Interviewer: The target is the UPF0102 protein KGQ60_00550 from a Planctomycetota bacterium: MKPWIDRRLHRRYPDRLIDESLGNYGERLAAIFLKRKGYFILEQSFRTRSGEIDIVAVWRKRTVVFVEVKTWQSVLENDGGPADRVDEKKQRKITHTAMVYMKQHRLLGTPGRADVIQIILEDSDGCLSIRHFENAFPAVGSYQMLY

The starting design is a 94-residue minibinder: MSKKASSSDETLLEIFDPDKKEGSIQHLRKEFPEEMFALILRILINRVGNSKLSKEKKKEMLAAVRKEAKKIKDEKVRKDLLDRLDEVEKEVNQ

Predicted complex (target, then binder):
């Protein structure tokens, strides 16, 4: 799977608000990025007992997309930067939470997928990097959420 | 009440904003095939019911969804939406 990268977007995105956490800022940027790509945002910060989903969106008027947003600020991070993949335990938690969402809304026959968006804030030159991994990992126990 | 709307509730306010052209519930009916629009309506019903918005705002939003749900041509889908609306409206009114 290959990510879609857009490194030329820093001037087209709003600045971080004074009281905004890094995670909330990244989620806000990801939502703007997705809207600009033609996604329709259904909700943000969906939570259950078993987990949470940062963004739920619709792609091409048919596919429900569950998005995990990972945000880094390179100057403030000491652990070597963002990982390219969500670890297997996190994948299962997201997939389970997505299935709960689909059941709750009677969507189990609808195409669904899990995406990852990585946002890197590069303070040294004010650059913003967004990597979008479409269909980043399979649904647990079913490929019917693909497409 | 001192509770503030979540980012999920803010997105919901945009969808039900009567002044918003794109992304509003009326625009969505024209933009999506009926099957997907019906699914969107079902998602919205549950989100409104689970939101931290005021009772009055929830009632307004559910009324807007009901208006669109009545236009769904597929009888089984329409009934499912209206039944779910009835359930959530009762919960909101409690």
């Amino acid at each position: 799977m290959k990510p879609w990268i857009d490194r030329r977007l820093h001037r087209r995105y709003p600045d971080r608000l004074i009281d905004e956490s890094l995670g909330n800022y990244g989620e806000r940027l990801a939502a703007i990025f997705l809207k600009r790509k033609g996604y329709f945002i259904l909700e943000q910060s969906f939570r259950t007992r078993s987990g949470e989903i940062d963004i739920v969106a619709v792609w091409r008027k048919r596919t429900v997309v569950f998005v995990e947003v990972k945000t880094w600020q390179s100057v403030l991070e000491n652990d070597g930067g963002p990982a390219d993949r969500v670890d297997e335990k996190k994948q299962r938690k997201i997939t389970h939470t997505a299935m709960v969402y689909m059941k709750q809304h009677r969507l189990l026959g609808t195409p669904g997928r899990a995406d990852v968006i990585q946002i890197i804030l590069e303070d040294s030159d004010g650059c913003l990097s967004i990597r979008h991994f479409e269909n980043a990992f399979p649904a647990v126990g079913s490929y019917q959420m693909l497409y | 009440m001192s509770k503030k709307a979540s980012s999920s509730d803010e997105t919901l306010l945009e969808i039900f904003d009567p002044d918003k052209k794109e992304g509003s519930i009326q625009h969505l009916r024209k933009e999506f095939p009926e099957e997907m629009f019906a699914l969107i309506l079902r998602i919205l019903i549950n989100r409104v019911g689970n939101s931290k918005l005021s009772k009055e705002k929830k009632k307004e939003m559910l009324a807007a969804v009901r208006k669109e749900a009545k236009k769904i041509k597929d009888e089984k889908v329409r009934k499912d939406l209206l039944d779910r609306l009835d359930e959530v409206e009762k919960e909101v009114n409690q």

Where do they meet?

Designer: The binder's first two helices and the loop between them cover the target's strand residues Phe40, Leu42, Glu43, Gln44 and Val58, reaching Lys61 and a patch around His105 and Leu107. Every structure and binding effect described here is computed rather than measured.

Interviewer: What happens with leucine 39 to methionine plus isoleucine 43 to leucine, in the binder's second helix?

Designer: Predicted affinity is lower. In the baseline, both residues touch the target's Leu107, and Ile43 also meets Leu42 and His105. The mutant has no reliable pose, so its contacts cannot tell us which change is responsible.

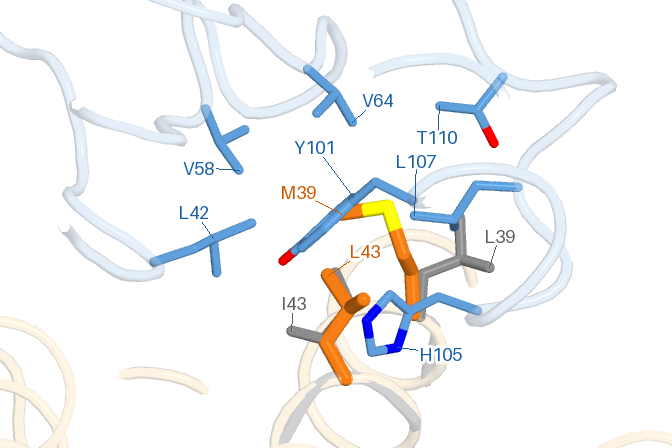
Leucine 39 to methionine and isoleucine 43 to leucine are overlaid on the earlier pose, with old side chains gray, new ones orange, and target residues including Leu42, His105 and Leu107 blue. Each close-up shows one of several predicted models, with close polar atoms joined by dashes; a bond that most other predictions lack is treated as absent in the text.

Interviewer: And arginine 47 to leucine, further along that helix?

Designer: Predicted affinity is essentially unchanged, so the baseline stays. Arg47 hydrogen-bonds to the backbone of target Leu42 and forms a salt bridge with Glu43. Leucine only rests against Glu43, which suggests those polar bonds are dispensable.

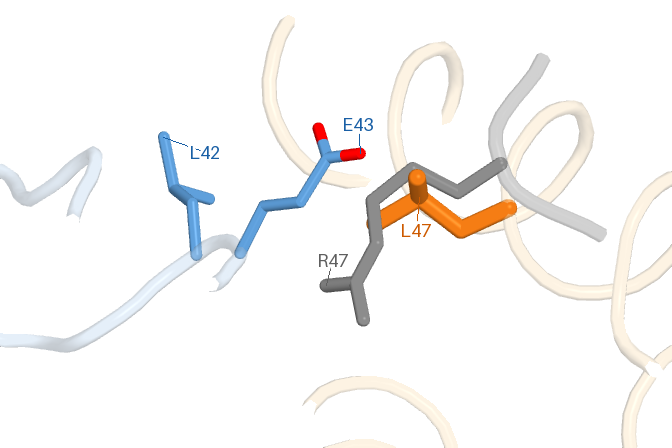
Arginine 47 to leucine is shown beside target Leu42 and Glu43.

Interviewer: How about isoleucine 40 to glutamine with arginine 42 to isoleucine?

Designer: That pair is predicted to destabilize the complex severely. Binder Ile40 originally contacts target Leu42, while binder Arg42 lies against the similarly charged Arg106. A polar group on a hydrophobic patch could be costly, but the mutant's placement is uncertain and neither change is isolated.

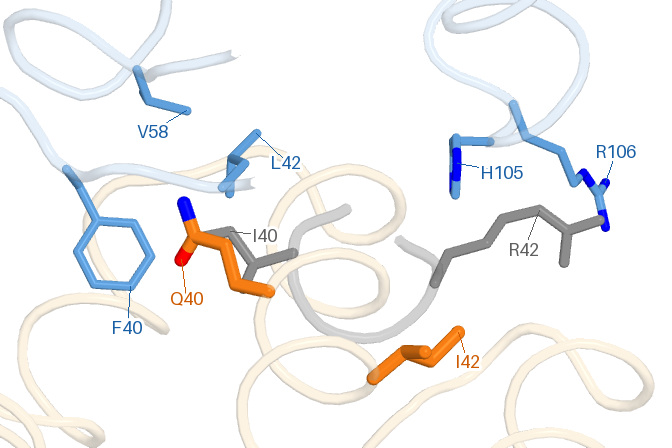
Isoleucine 40 to glutamine and arginine 42 to isoleucine appear with target Phe40, Leu42 and Arg106.

Interviewer: What about glutamate 31 to leucine, in the binder's loop?

Designer: It leaves predicted affinity about level and is not kept. Either residue hydrogen-bonds to target Lys61 through its own backbone, so the side chain probably matters little.

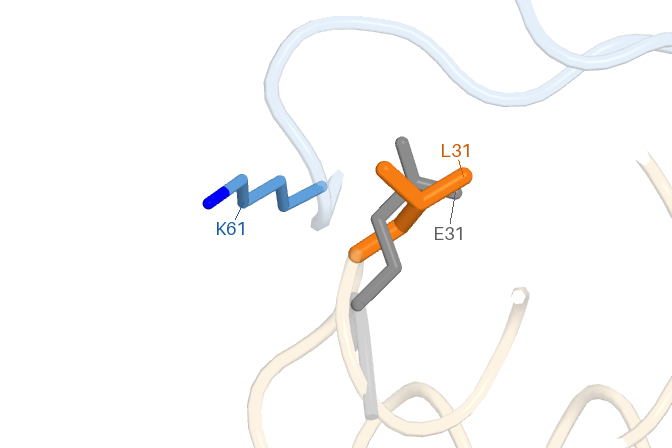
Glutamate 31 to leucine is drawn next to target Lys61.

Interviewer: Take serine 7 to lysine together with asparagine 50 to lysine.

Designer: Predicted affinity is higher, and this becomes the baseline. Ser7, in the first helix, only grazes target Gln44 and Ser45. The longer, positive lysine reaches a hydrogen bond with Asn24 and a salt bridge with Glu27. Position 50 goes from brushing Gln104 to no consistent contact. That points toward Lys7, though this pair alone cannot establish it.

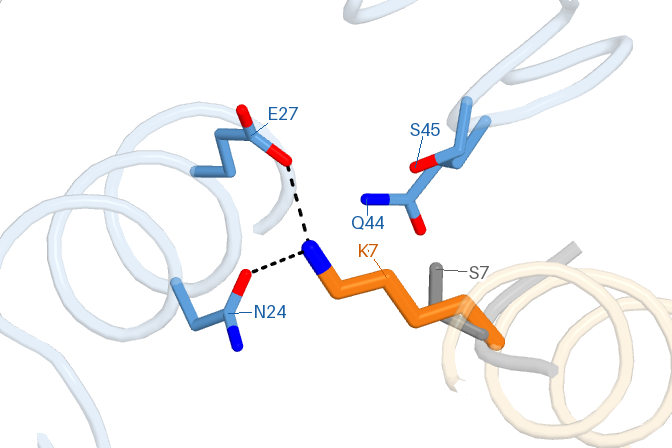
Serine 7 to lysine is shown among target Asn24, Glu27, Gln44 and Ser45.

Interviewer: And glutamate 35 to aspartate, in the second helix?

Designer: This change is predicted to stabilize the complex and is carried forward. Glu35 has no lasting partner, whereas aspartate forms a salt bridge with target Arg62, although binder Met36 loses contact with that arginine. The shorter side chain may position the charge better.

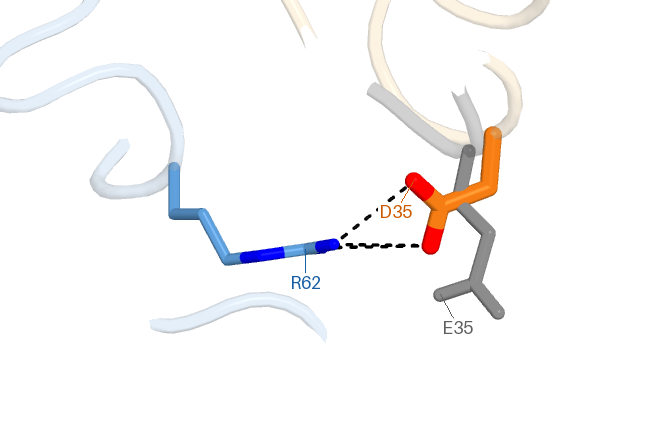
Glutamate 35 to aspartate appears opposite target Arg62.

Interviewer: What does threonine 11 to glutamine do in the first helix?

Designer: The mutant has lower predicted affinity. It trades threonine's hydrogen bond with target Gln44 for one with the backbone of Ile41, and binder Ile15 comes away from Phe40. Perhaps the longer side chain disturbs how the helix sits.

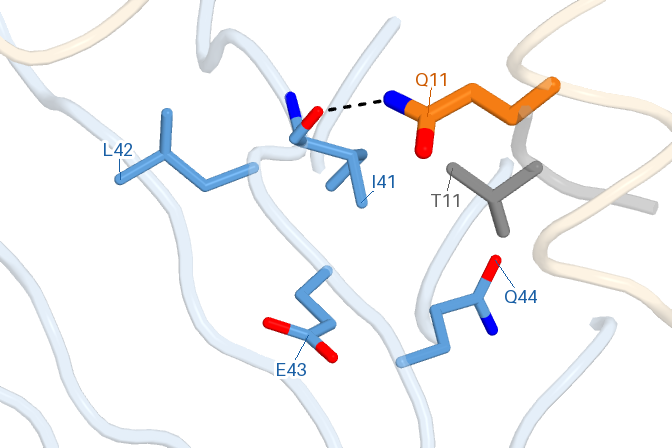
Threonine 11 to glutamine is drawn with target Ile41 and Gln44.

Interviewer: Suppose we revert lysine 7 to serine.

Designer: That is predicted to destabilize the complex. Serine loses the bonds to target Asn24 and Glu27 and the packing against Gln44 and Ser45. Binder Arg47 also loses its salt bridge, while Met36 regains Arg62. Since Lys50 remains, this isolates a contribution from Lys7, which we keep.

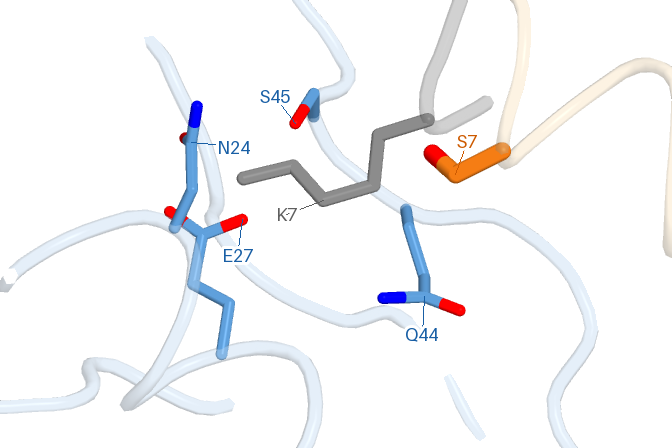
Lysine 7 to serine is shown near target Asn24, Glu27, Gln44 and Ser45.

Interviewer: How does isoleucine 43 to tyrosine fare?

Designer: Predicted affinity is much lower. Isoleucine nestles against target Leu42 and His105, and with tyrosine no dependable pose emerges. The large ring plausibly needs more room than this spot offers.

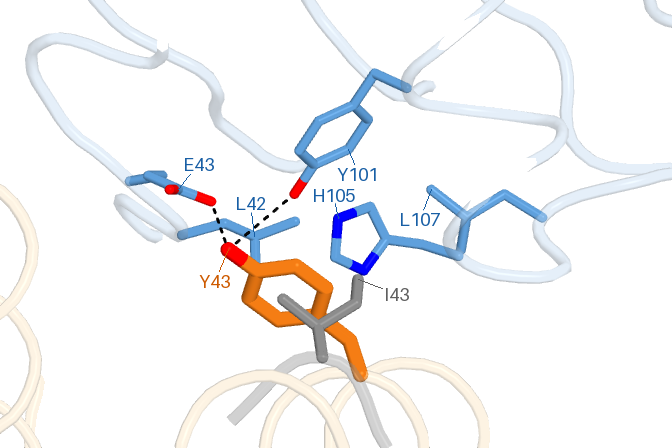
Isoleucine 43 to tyrosine appears among target Leu42, Tyr101, His105 and Leu107.

Interviewer: And lysine 7 to glutamine with isoleucine 40 to leucine?

Designer: Together they are predicted to destabilize the complex greatly. The uncharged glutamine keeps none of lysine's contacts, and Leu40 touches target Phe40 but no longer Leu42. Among other shifts, binder Glu14 loses its salt bridge to Lys35. Losing Lys7 probably contributes, but leucine's share is unresolved.

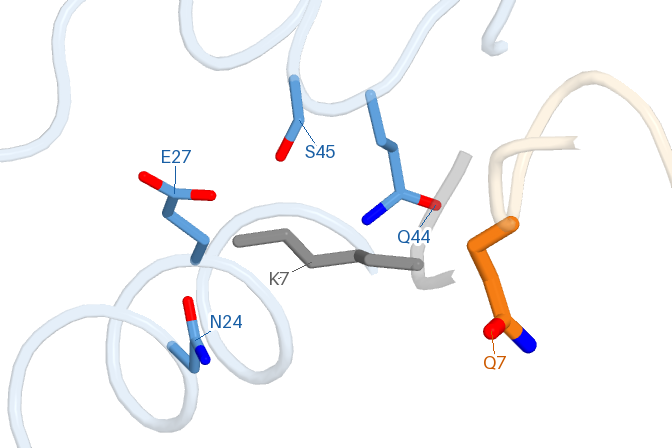
Lysine 7 to glutamine is drawn with target Asn24, Glu27, Gln44 and Ser45.

Interviewer: What about leucine 28 to lysine, in the loop?

Designer: There is no real shift in predicted affinity, so Leu28 stays. Both residues lie against target Phe40, lysine presumably using its hydrocarbon stem. Binder Glu22 and Ile25 gain contacts while Glu31, Phe32 and Met36 lose some, and these may cancel out.

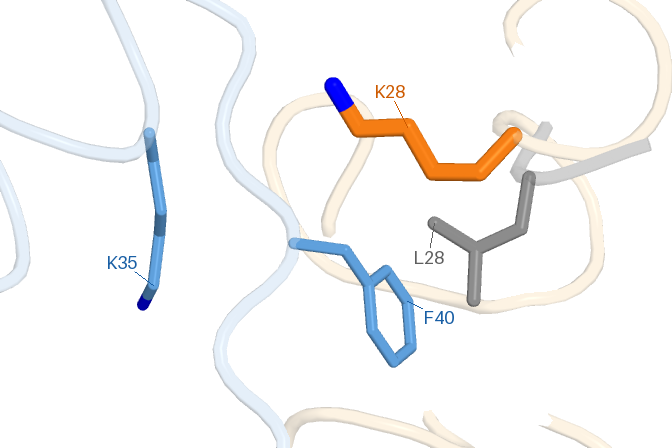
Leucine 28 to lysine is shown near target Lys35 and Phe40, with the old binder overlaid on the new pose.

Interviewer: And leucine 39 to lysine?

Designer: The mutant is predicted to stabilize the complex, making it the baseline. Lysine preserves leucine's contact with target Leu107 and adds a hydrogen bond to Thr110, so a long stem with a polar tip seems to serve both neighbors. Binder Thr11 now packs against Gln44, although Asp35 loses its salt bridge.

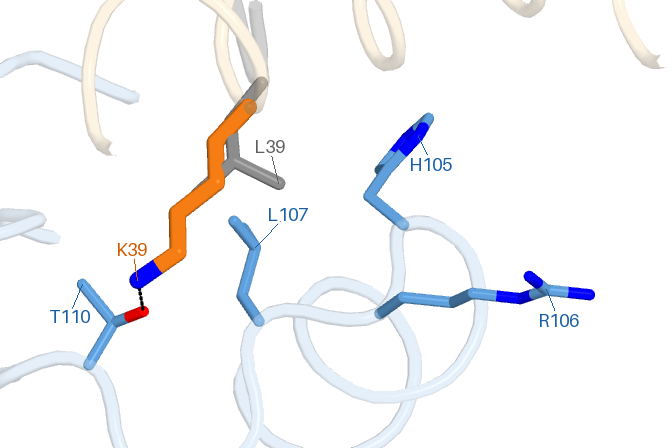
Leucine 39 to lysine appears beside target Leu107 and Thr110.

Interviewer: What comes of arginine 47 to proline?

Designer: Predicted affinity is lower. Proline still touches target Glu43 but loses the salt bridge and the bond to Leu42's backbone. Leucine gives those up harmlessly, so the likelier cause is proline distorting the helix. Consistent with that, neighboring Asn46 loses its hydrogen bond to target His105.

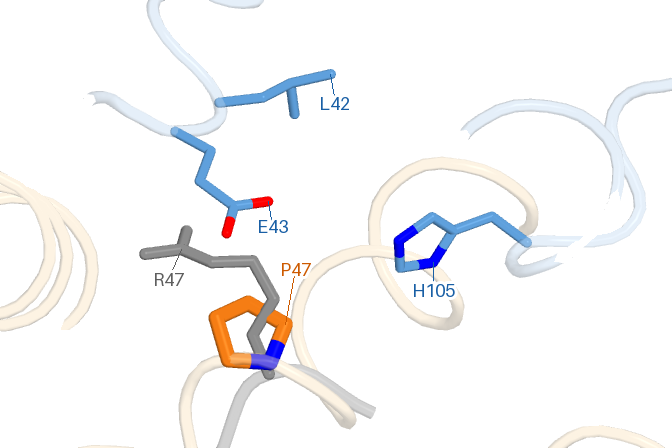
Arginine 47 to proline is drawn with target Leu42, Glu43 and His105.

Interviewer: How about threonine 11 to valine plus isoleucine 43 to valine?

Designer: Higher predicted affinity makes this the baseline. Val11 packs against target Gln44 as threonine does, while Val43 retains Leu42 and His105 but lets go of Leu107. Binder Lys20 also no longer sits near the positive Lys35. The contacts don't clearly explain the gain, and neither valine can be credited alone.

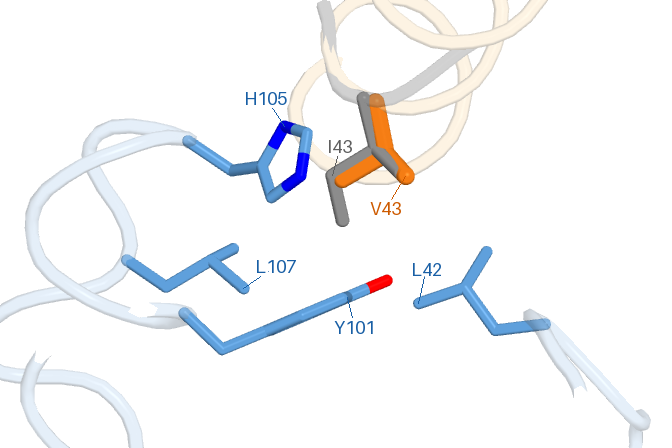
Isoleucine 43 to valine is shown among target Leu42, Tyr101, His105 and Leu107.

Interviewer: And arginine 47 to glutamate?

Designer: The reversal is predicted to destabilize the complex sharply. The binder adopts a different pose, with Glu47 pairing with target Lys35 in place of arginine's contacts at Leu42 and Glu43. Repulsion from Glu43 is a reasonable explanation, since neutral leucine is tolerated.

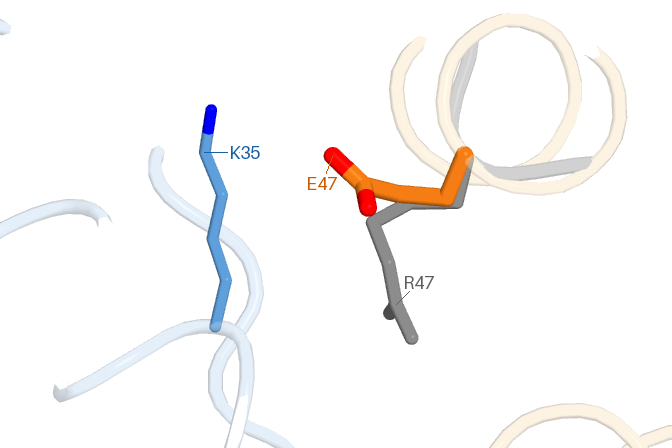
Arginine 47 to glutamate appears with target Lys35, the old binder overlaid on the new pose.

Interviewer: What about serine 8 to aspartate with isoleucine 15 to leucine, in the first helix?

Designer: For this mutant, predicted affinity is lower. Ser8 only skims target Glu43 and Gln44, while aspartate puts a negative charge near Glu43. Leu15 keeps isoleucine's contact with Phe40, and binder Lys7 slips off Ser45. Repulsion may be responsible, but the two changes are not separated.

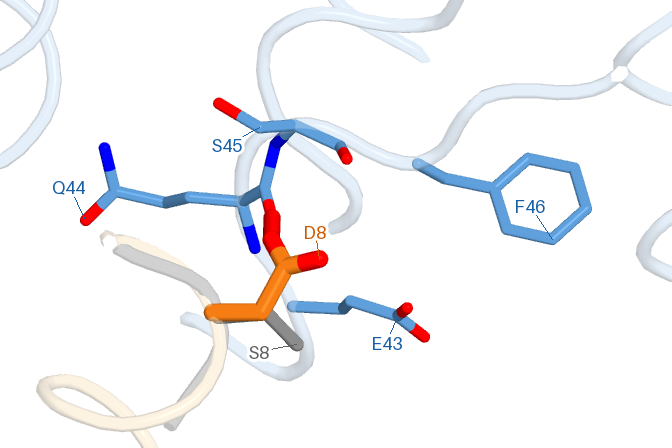
Serine 8 to aspartate is drawn near target Glu43, Gln44 and Ser45.

Interviewer: Which design comes out best overall?

Designer: The one carrying Lys7, Val11, Asp35, Lys39, Val43 and Lys50. Its predicted affinity is far higher than the starting design's, and its interface is modelled with confidence.

Its sequence is: MSKKASKSDEVLLEIFDPDKKEGSIQHLRKEFPEDMFAKILRVLINRVGKSKLSKEKKKEMLAAVRKEAKKIKDEKVRKDLLDRLDEVEKEVNQ

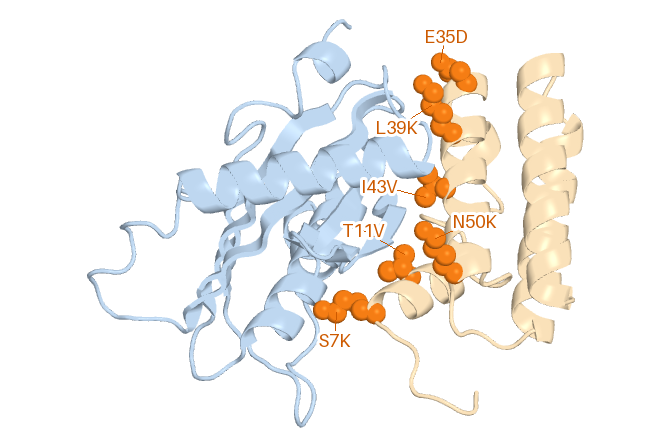
The final complex is shown with the target pale blue, the binder pale orange, and side chains that differ from the start as orange spheres.

Interviewer: So what does this target want from a binder?

Designer: The predictions favor hydrophobic coverage of the target's Phe40, Leu42 and Val58, supplied by binder Ile15, Leu28, Phe32, Met36, Ile40 and Val43. Around that, they favor lysine at 7, reaching target Asn24 and Glu27, and lysine at 39, spanning Leu107 and Thr110. Compact side chains suit positions 11 and 43. Aspartate is preferred to glutamate at 35, though its salt bridge does not persist. Binder Glu14, Asn46 and Asp80 add polar contacts with target Lys35, His105 and Arg106, but their individual value is untested.

The predictions argue against tyrosine at 43, glutamine at 11, proline at 47, and negative charge near the target's Glu43, most clearly from position 47. Ile40 is best left alone, with the caveat that both of its unfavorable replacements come paired with another change.